# Editing a minibinder against an Xcc1710-like domain

The target is an Xcc1710-like domain-containing protein from Alphaproteobacteria, possibly just one domain of it: MTIALRRDEAGSGPIVERIEGGGFRTQEHYFADGVMLTPRRAETWAGTHDAAMLDRAAIGQLLAIWGEGLPEFIVLGTGSTQIFPSGALRRALESEGIGLEIMDSRAAARAWSVLRAEDREIAALLLPLA

The starting design is a 64-residue minibinder: EEKYEAAVVLYYDEDRNYYRANIAIWKIIDDDDEELVGRIQAFSEDDFSDESIKEAVREFLEAQ

Folding the sequences together gives this model.
């Protein structure tokens, strides 16, 4: 078996480097109440911690920091356990051509680190683990 | 004993006819705390198995 390994270089944009105290640490900041992530920035989440209460308006906050265009899909970290948001939210995003990947926030933070290695045009909302 | 978890995304590069694995390696510090210790890419002419992924992670950790 022929496997070549390459250490991935530090990329641009925020990477989740640590999960601690129910929150998320990026290169520059700690987000105790959750975080919105794009390829270019990380911003504090100030909305509901209950994924079942998320609606399209709440996701509008993430899209507002995205800039021009739309993400390919959104990684939604639903807190300490996987919680499916409303069907209305999923349908609204699908009608706009935006995918939605749902998982608990620990899995989502880990996924973000891997997905950004491919420079995918994706966004994430990570709800806190507490 | 130190515990690690790996997040893995597998991809087939049609332009180069190789499989690629993007791997993020996380050190588990306790129930509420974990940290990213590295990201690596692995390339293979064959599809990856769980064992080949584990070997790649092991090589990375041993080189630290």

The site on the target has three parts. A helical stretch runs from the positively charged Arg106 and Arg110, past hydrophobic Val114 and Leu115, to acidic Glu118. A strand spans Glu17 to Glu20, and an N-terminal segment begins at Met1.

Every structure and every verdict on binding here comes from computation, not experiment. Each variant is built from the best design so far, called the baseline, and compared with it.

## Variant 1: E34D

E34D makes the modelled interaction weaker. The binder's Glu34, on its third strand, pairs its backbone with target Ile19 and forms salt bridges to target Arg106 and Arg110. Aspartate, one carbon shorter, keeps all of these. Its reach may be less comfortable, but the contacts don't clearly explain the loss.

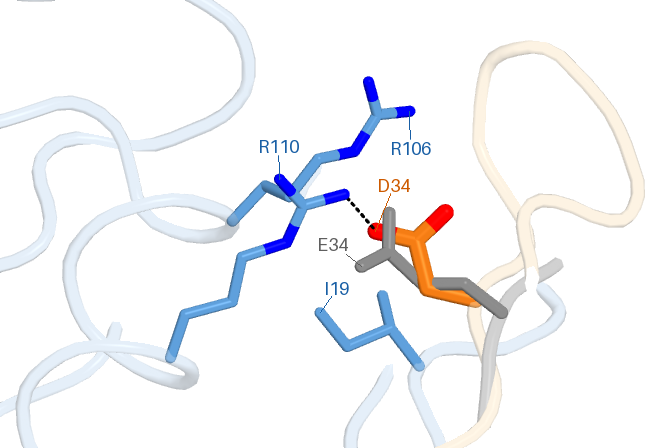
E34D beside target Ile19, Arg106 and Arg110, with the old side chain in gray, the new one in orange and target residues in blue. Throughout, dashed lines are the polar contacts of just the one model drawn; the text follows the consensus of the predictions, so the two can differ.

## Variant 2: N22R

With N22R, the prediction stays about level. On the binder's second strand, Asn22 hydrogen-bonds to target Glu118. Arginine makes salt bridges to the target's Glu118 and Asp8, but the cost of pinning down a long, flexible side chain may cancel their benefit. The baseline keeps Asn22.

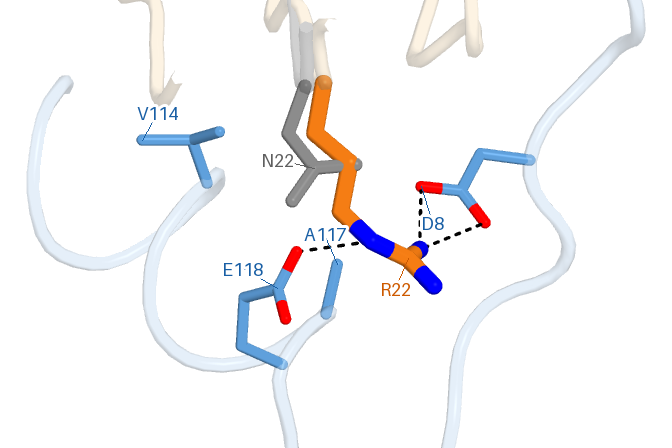
N22R with target Asp8, Val114, Ala117 and Glu118.

## Variant 3: N22T, L36Q and A42E

Together, N22T, L36Q and A42E come out far behind in the prediction. In the baseline, binder Asn22 bonds to target Glu118, binder Leu36 pairs with target Glu17, and binder Ala42 grazes the target's N-terminal segment. The variant cannot be placed reliably on the target, so there are no new contacts to read and no single edit to blame.

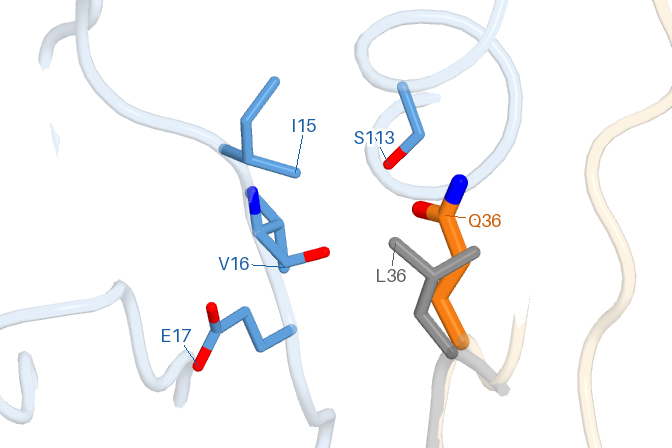
L36Q, laid onto the baseline's pose, with target Ile15, Val16, Glu17 and Ser113.

## Variant 4: N22T

N22T alone makes the modelled interaction stronger and joins the baseline. Threonine keeps the hydrogen bond to target Glu118 and adds contact with target Val114, which the binder's Ala7 and Ala24 now also meet. With a hydroxyl, a methyl group and a preference for strands, threonine plausibly suits this border between polar and hydrophobic surface. The previous setback therefore seems to involve L36Q, A42E or both.

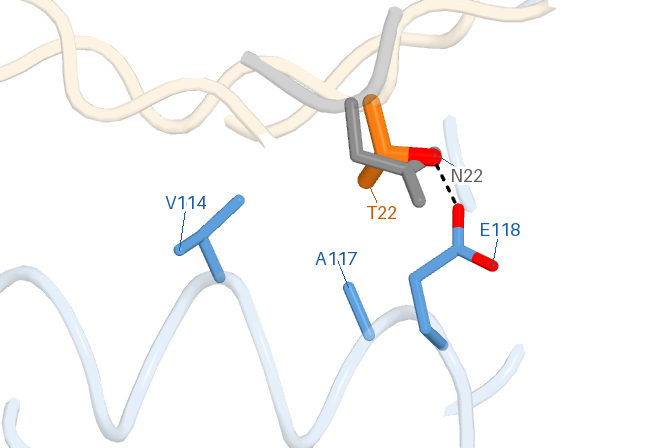
N22T with target Val114, Ala117 and Glu118.

## Variant 5: D31E

D31E leaves the modelled interaction about the same and is not kept. This binder loop residue hydrogen-bonds to target Arg106 through its backbone both before and after, which is probably why a longer side chain matters little.

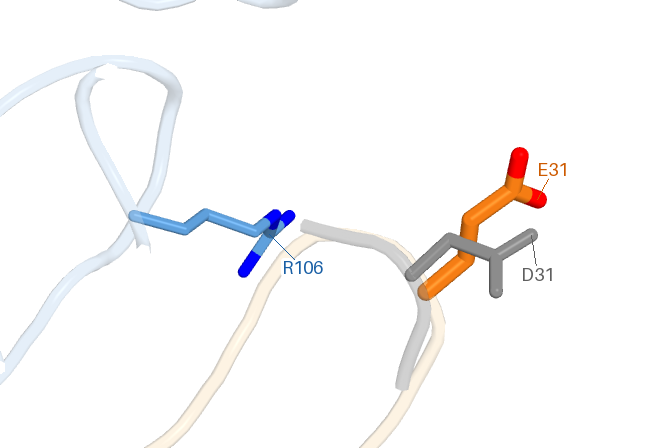
D31E next to target Arg106.

## Variant 6: D46E

The prediction hardly moves for D46E, so the baseline stands. The binder's Asp46 sits in a loop and only brushes target Met1, while glutamate finds no lasting partner. Neither acid appears to contribute much.

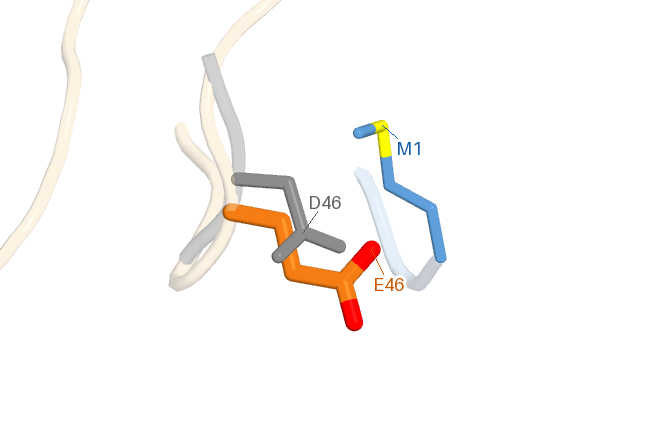
D46E near target Met1.

## Variant 7: R20Y, W26K and R39K

R20Y, W26K and R39K make the modelled interaction far weaker, and the binder docks differently. Its Arg20 had a salt bridge to target Glu118, whereas tyrosine holds no steady contact. Binder Trp26 lay against the target's Val16, Glu17, Ile19 and Arg110; the lysine replacing it ends up near the like charge of target Arg6. Binder Arg39 bridged to target Asp8, but lysine merely skims target Glu118.

Losing a broad ring that spans the target's strand and helix is a plausible cause, though the three edits cannot be separated.

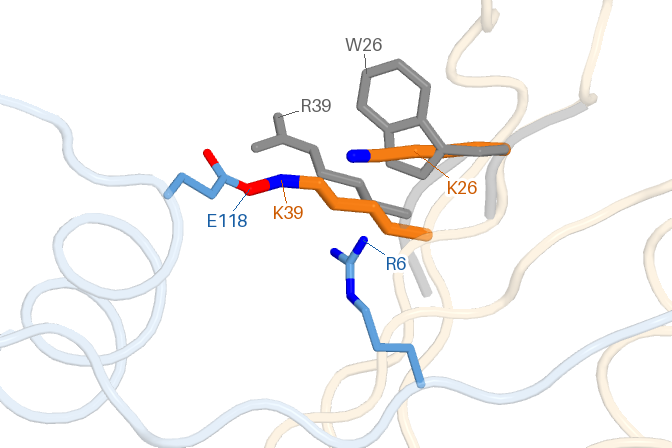
R39K and W26K, with the old binder laid onto the new pose, near target Arg6 and Glu118.

## Variant 8: E34Q, L36N and Q64Y

The combination of E34Q, L36N and Q64Y comes out behind in the prediction. Binder positions 34 and 36 keep their backbone pairing with target Ile19 and Glu17, and position 64 has no stable contact either way. However, neutral Gln34 trades salt bridges with target Arg106 and Arg110 for a hydrogen bond to the latter. The missing charge may be responsible, although replacing the hydrophobic leucine could also matter.

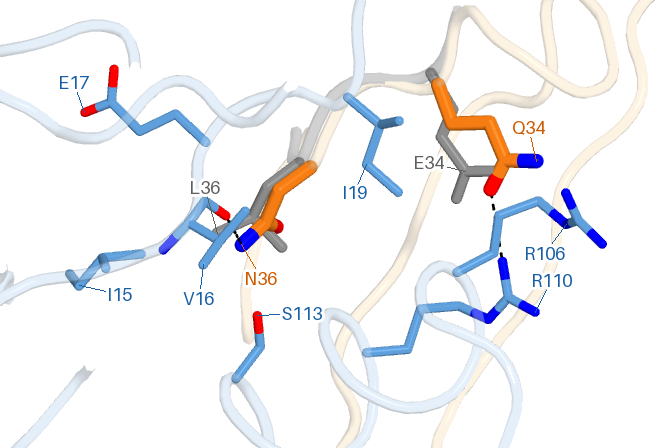
E34Q and L36N with target residues including Glu17, Ile19, Arg106 and Arg110.

## Variant 9: A7W

The modelled interaction gets weaker with A7W. Ala7, on the binder's first strand, fits against target Arg110 and Val114. Tryptophan reaches target Ala107 but gives up Val114, and the neighbouring binder Glu5 loses touch with Arg110. The ring is probably too bulky for a spot so close to the helix.

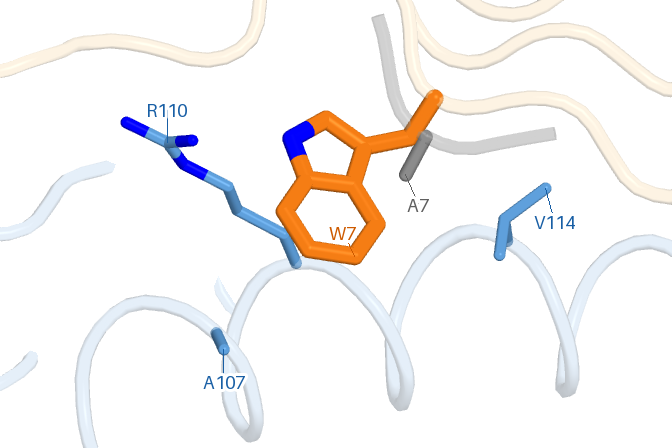
A7W with target Ala107, Arg110 and Val114.

## Variant 10: E5I

E5I comes out ahead in the prediction and is carried forward alongside N22T. On the binder's first strand, both glutamate and isoleucine rest against target Arg110. An acid might seem the natural partner, but Glu5 makes no salt bridge in the baseline, and isoleucine may better suit the arginine's hydrocarbon stem.

Changes elsewhere could also help. Binder Trp26 gains a hydrogen bond to target Ser113. Binder Asp33 loses its salt bridge to target Arg18, but escapes the like charge of target Glu20 and bonds to the backbone of target Gly21.

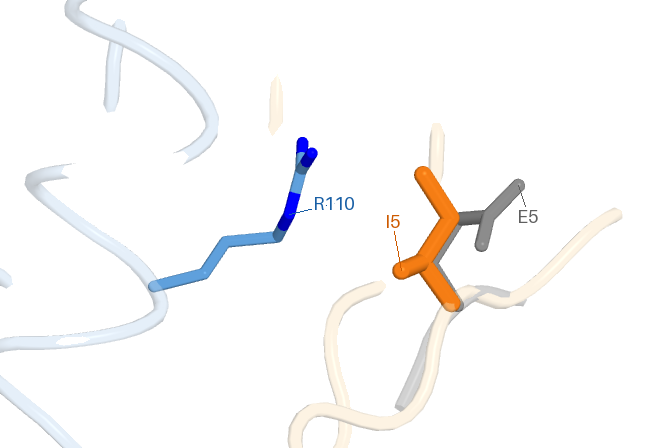
E5I against target Arg110.

## Variant 11: I5V, R39E and F60W

I5V, R39E and F60W finish about even with the baseline in the prediction and are not kept. Binder Val5 still meets target Arg110, and the ring at binder position 60 moves from target Arg7 to Leu5. Glutamate at binder position 39 gives up the arginine's bonds to target Asp8 and Ser113.

The strand pairing also slides, with binder Phe43 bonding to target Thr2 instead of Ala4. This new arrangement may compensate for the lost contacts.

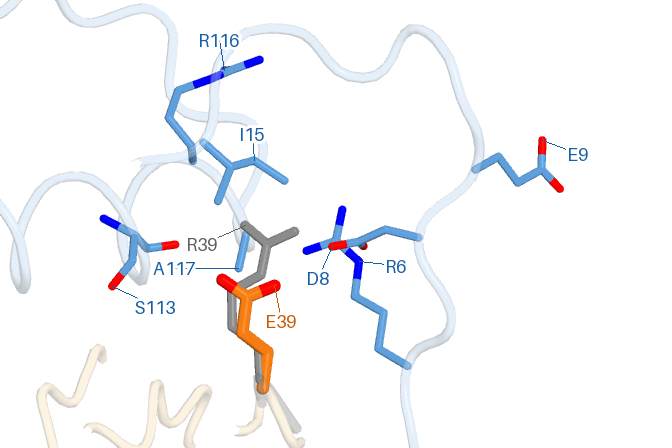
R39E with target residues including Arg6, Asp8, Ile15, Ser113 and Ala117.

## Variant 12: A42R

A42R makes little difference to the modelled interaction, and the baseline stays. Where the binder's Ala42 lightly touched target residues 3 to 5, arginine hydrogen-bonds to target Thr2. New backbone bonds form nearby, but binder Ala24 and Trp26 lose hold of target Ser113, so gains and losses may balance.

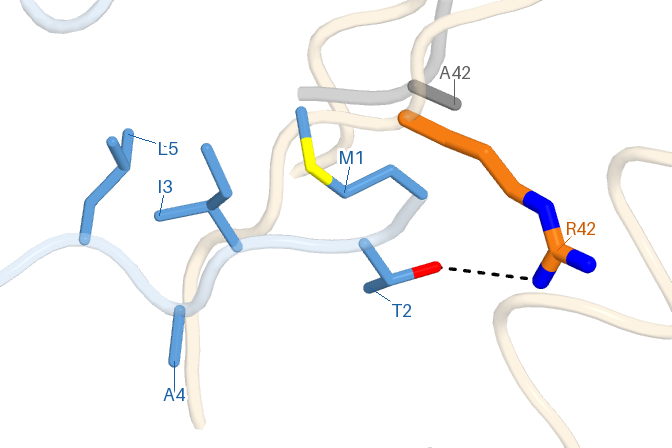
A42R along target Met1 to Leu5.

## Variant 13: S44M

S44M falls behind in the prediction. Ser44, on the binder's third strand, contacts target Met1, and methionine extends that to target Ile3. Contacts with target Ser113 disappear, but they also did with A42R at no net cost, so the contacts leave this result unexplained.

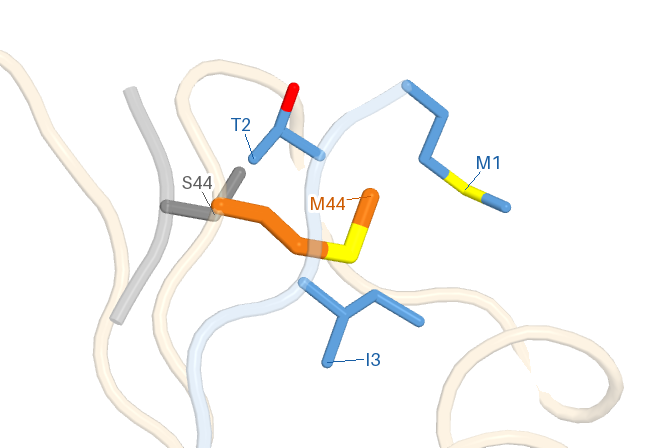
S44M with target Met1, Thr2 and Ile3.

## Variant 14: E34K

With E34K, the modelled interaction gets far weaker. The binder's backbone still pairs with target Ile19, but the salt bridge to target Arg110 is gone, and lysine puts a positive charge near target Arg106. Repulsion is the likely reason for so large a drop. Taken with the aspartate and glutamine variants, this suggests that both charge and length matter here.

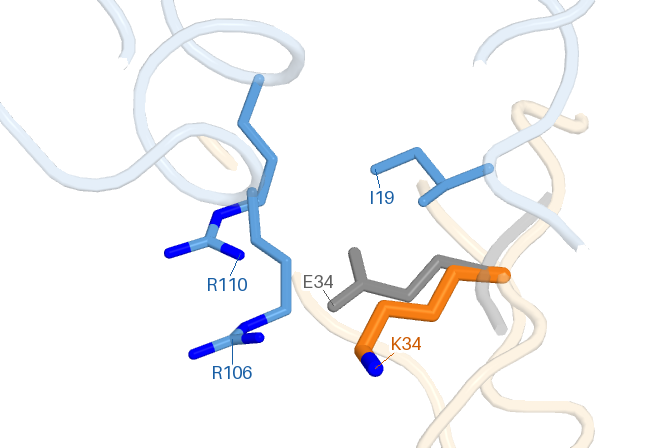
E34K with target Ile19, Arg106 and Arg110.

## Variant 15: A42V, D46V and F60W

The prediction is essentially unchanged by A42V, D46V and F60W, so the variant is set aside. Binder Val42 settles against target Met1 and Ile3, a reasonable hydrophobic match. Meanwhile, binder position 46 lets go of Met1, and position 60 exchanges target Arg7 for a glancing contact with Ile3, possibly offsetting any gain.

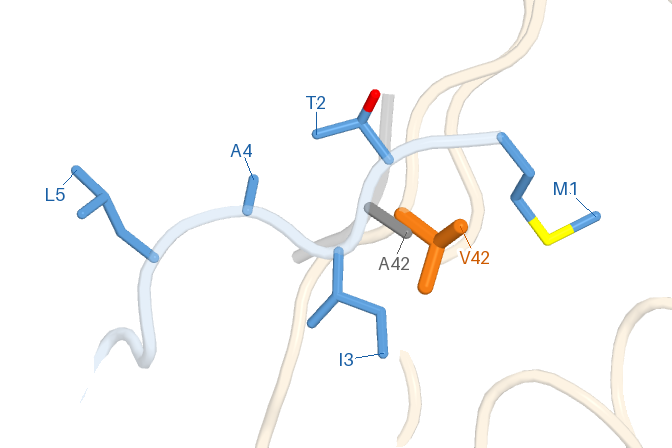
A42V along target Met1 to Leu5.

## Variant 16: E59V

E59V roughly ties in the prediction and is not adopted. In the binder's helix, Glu59 leans on target Leu5, whereas valine meets target Ile3. Binder Arg39 also loses its salt bridge to target Asp8. Exchanging one hydrophobic partner for another seems to bring no net benefit.

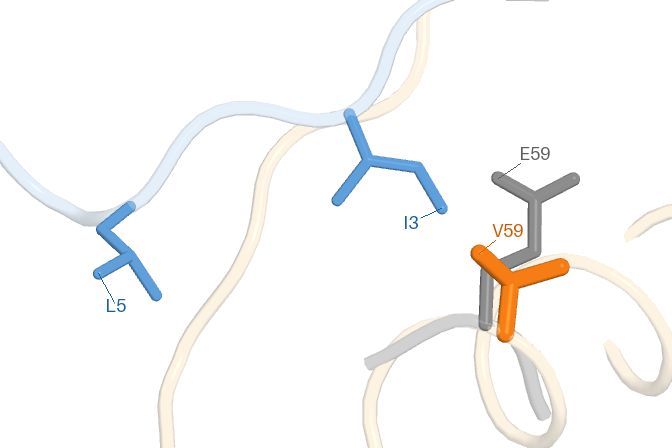
E59V with target Ile3 and Leu5.

## Variant 17: D31Y, F43V and A56F

D31Y, F43V and A56F together weaken the modelled interaction. Binder Tyr31 gains hydrogen bonds to target Arg106, where the baseline's aspartate had no steady partner. But binder Val43 loses the backbone pairing that phenylalanine made with target Ala4, and binder Phe56 lacks even the alanine's faint contact with target Leu5. A looser hold on the N-terminal segment may outweigh the gain in the loop, though no edit is isolated.

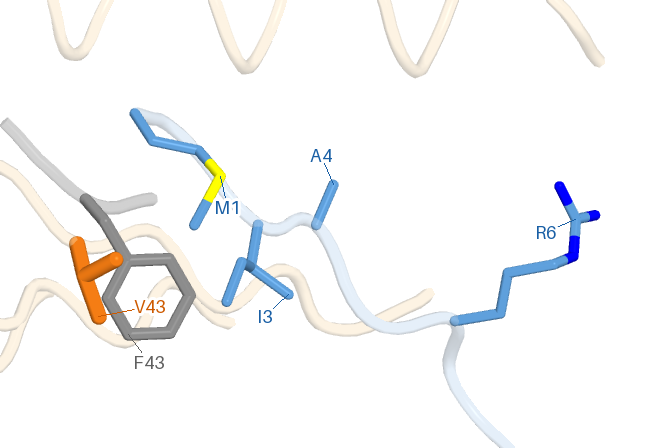
F43V with target Met1, Ile3, Ala4 and Arg6.

## Variant 18: R39V, A42V and F60W

R39V, A42V and F60W come out ahead in the prediction, and all three enter the baseline. Binder Val39 surrenders the arginine's bonds to target Asp8 and Ser113 and makes little contact itself. Binder Val42 lies against target Met1 and Ile3, while the ring at binder position 60 moves from target Arg7 to Leu5. The strand pairing slides so that binder Gln41 and Phe43 bond to target Ala4 and Thr2.

A similar slide in variant 11 brought no gain, and neither did A42V and F60W alongside D46V. The benefit may come from combining the shifted pairing with hydrophobic side chains that fit it, so no one edit can take the credit.

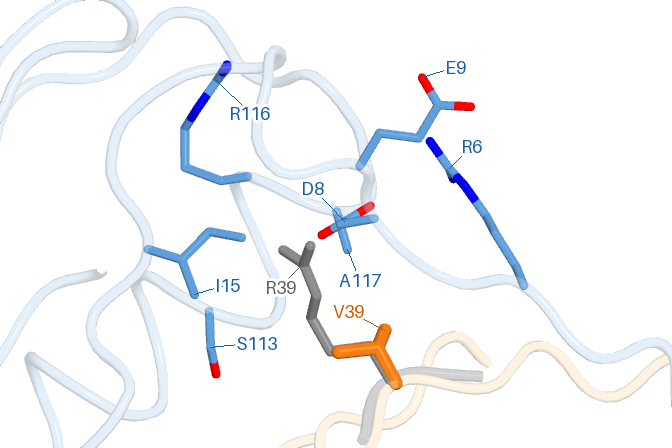
R39V with target residues including Arg6, Asp8, Ile15, Ser113 and Ala117.

## The resulting design

The best design overall is variant 18, which carries E5I, N22T, R39V, A42V and F60W: EEKYIAAVVLYYDEDRNYYRATIAIWKIIDDDDEELVGVIQVFSEDDFSDESIKEAVREWLEAQ

Its modelled interaction is far stronger than the starting design's, and its interface is predicted with confidence.

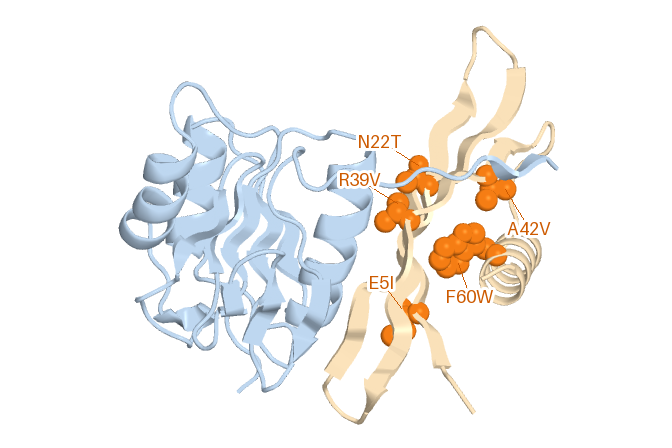
The whole final complex, with the target in pale blue, the binder in pale orange and side chains that differ from the start as orange spheres.

## What this target wants from a binder

The predictions favor a binder strand that pairs with two stretches of target backbone: binder Glu34 and Leu36 with target Ile19 and Glu17, and binder Gln41 and Phe43 with target Ala4 and Thr2. Glutamate is the preferred residue of those tried at binder position 34, where it meets target Arg106 and Arg110.

Against the target helix, they favor compact, mostly hydrophobic binder residues: isoleucine at 5, alanine at 7 and threonine at 22, which serves both target Val114 and Glu118. The best design also retains Trp26, spanning the target's helix and strand, and Arg20, bridging to target Glu118, though neither was tested alone. Along the target's N-terminal segment, binder Val39, Val42 and Trp60 are favored as a set, with the latter two covering target Met1, Ile3 and Leu5.

The predictions argue against a positive charge or shorter acid at binder position 34, a bulky ring at 7, methionine at 44, and combinations that remove Trp26 or disturb the pairing strand. Extra salt bridges from position 22 and swaps between acids in the loops at 31 and 46 bring no predicted gain.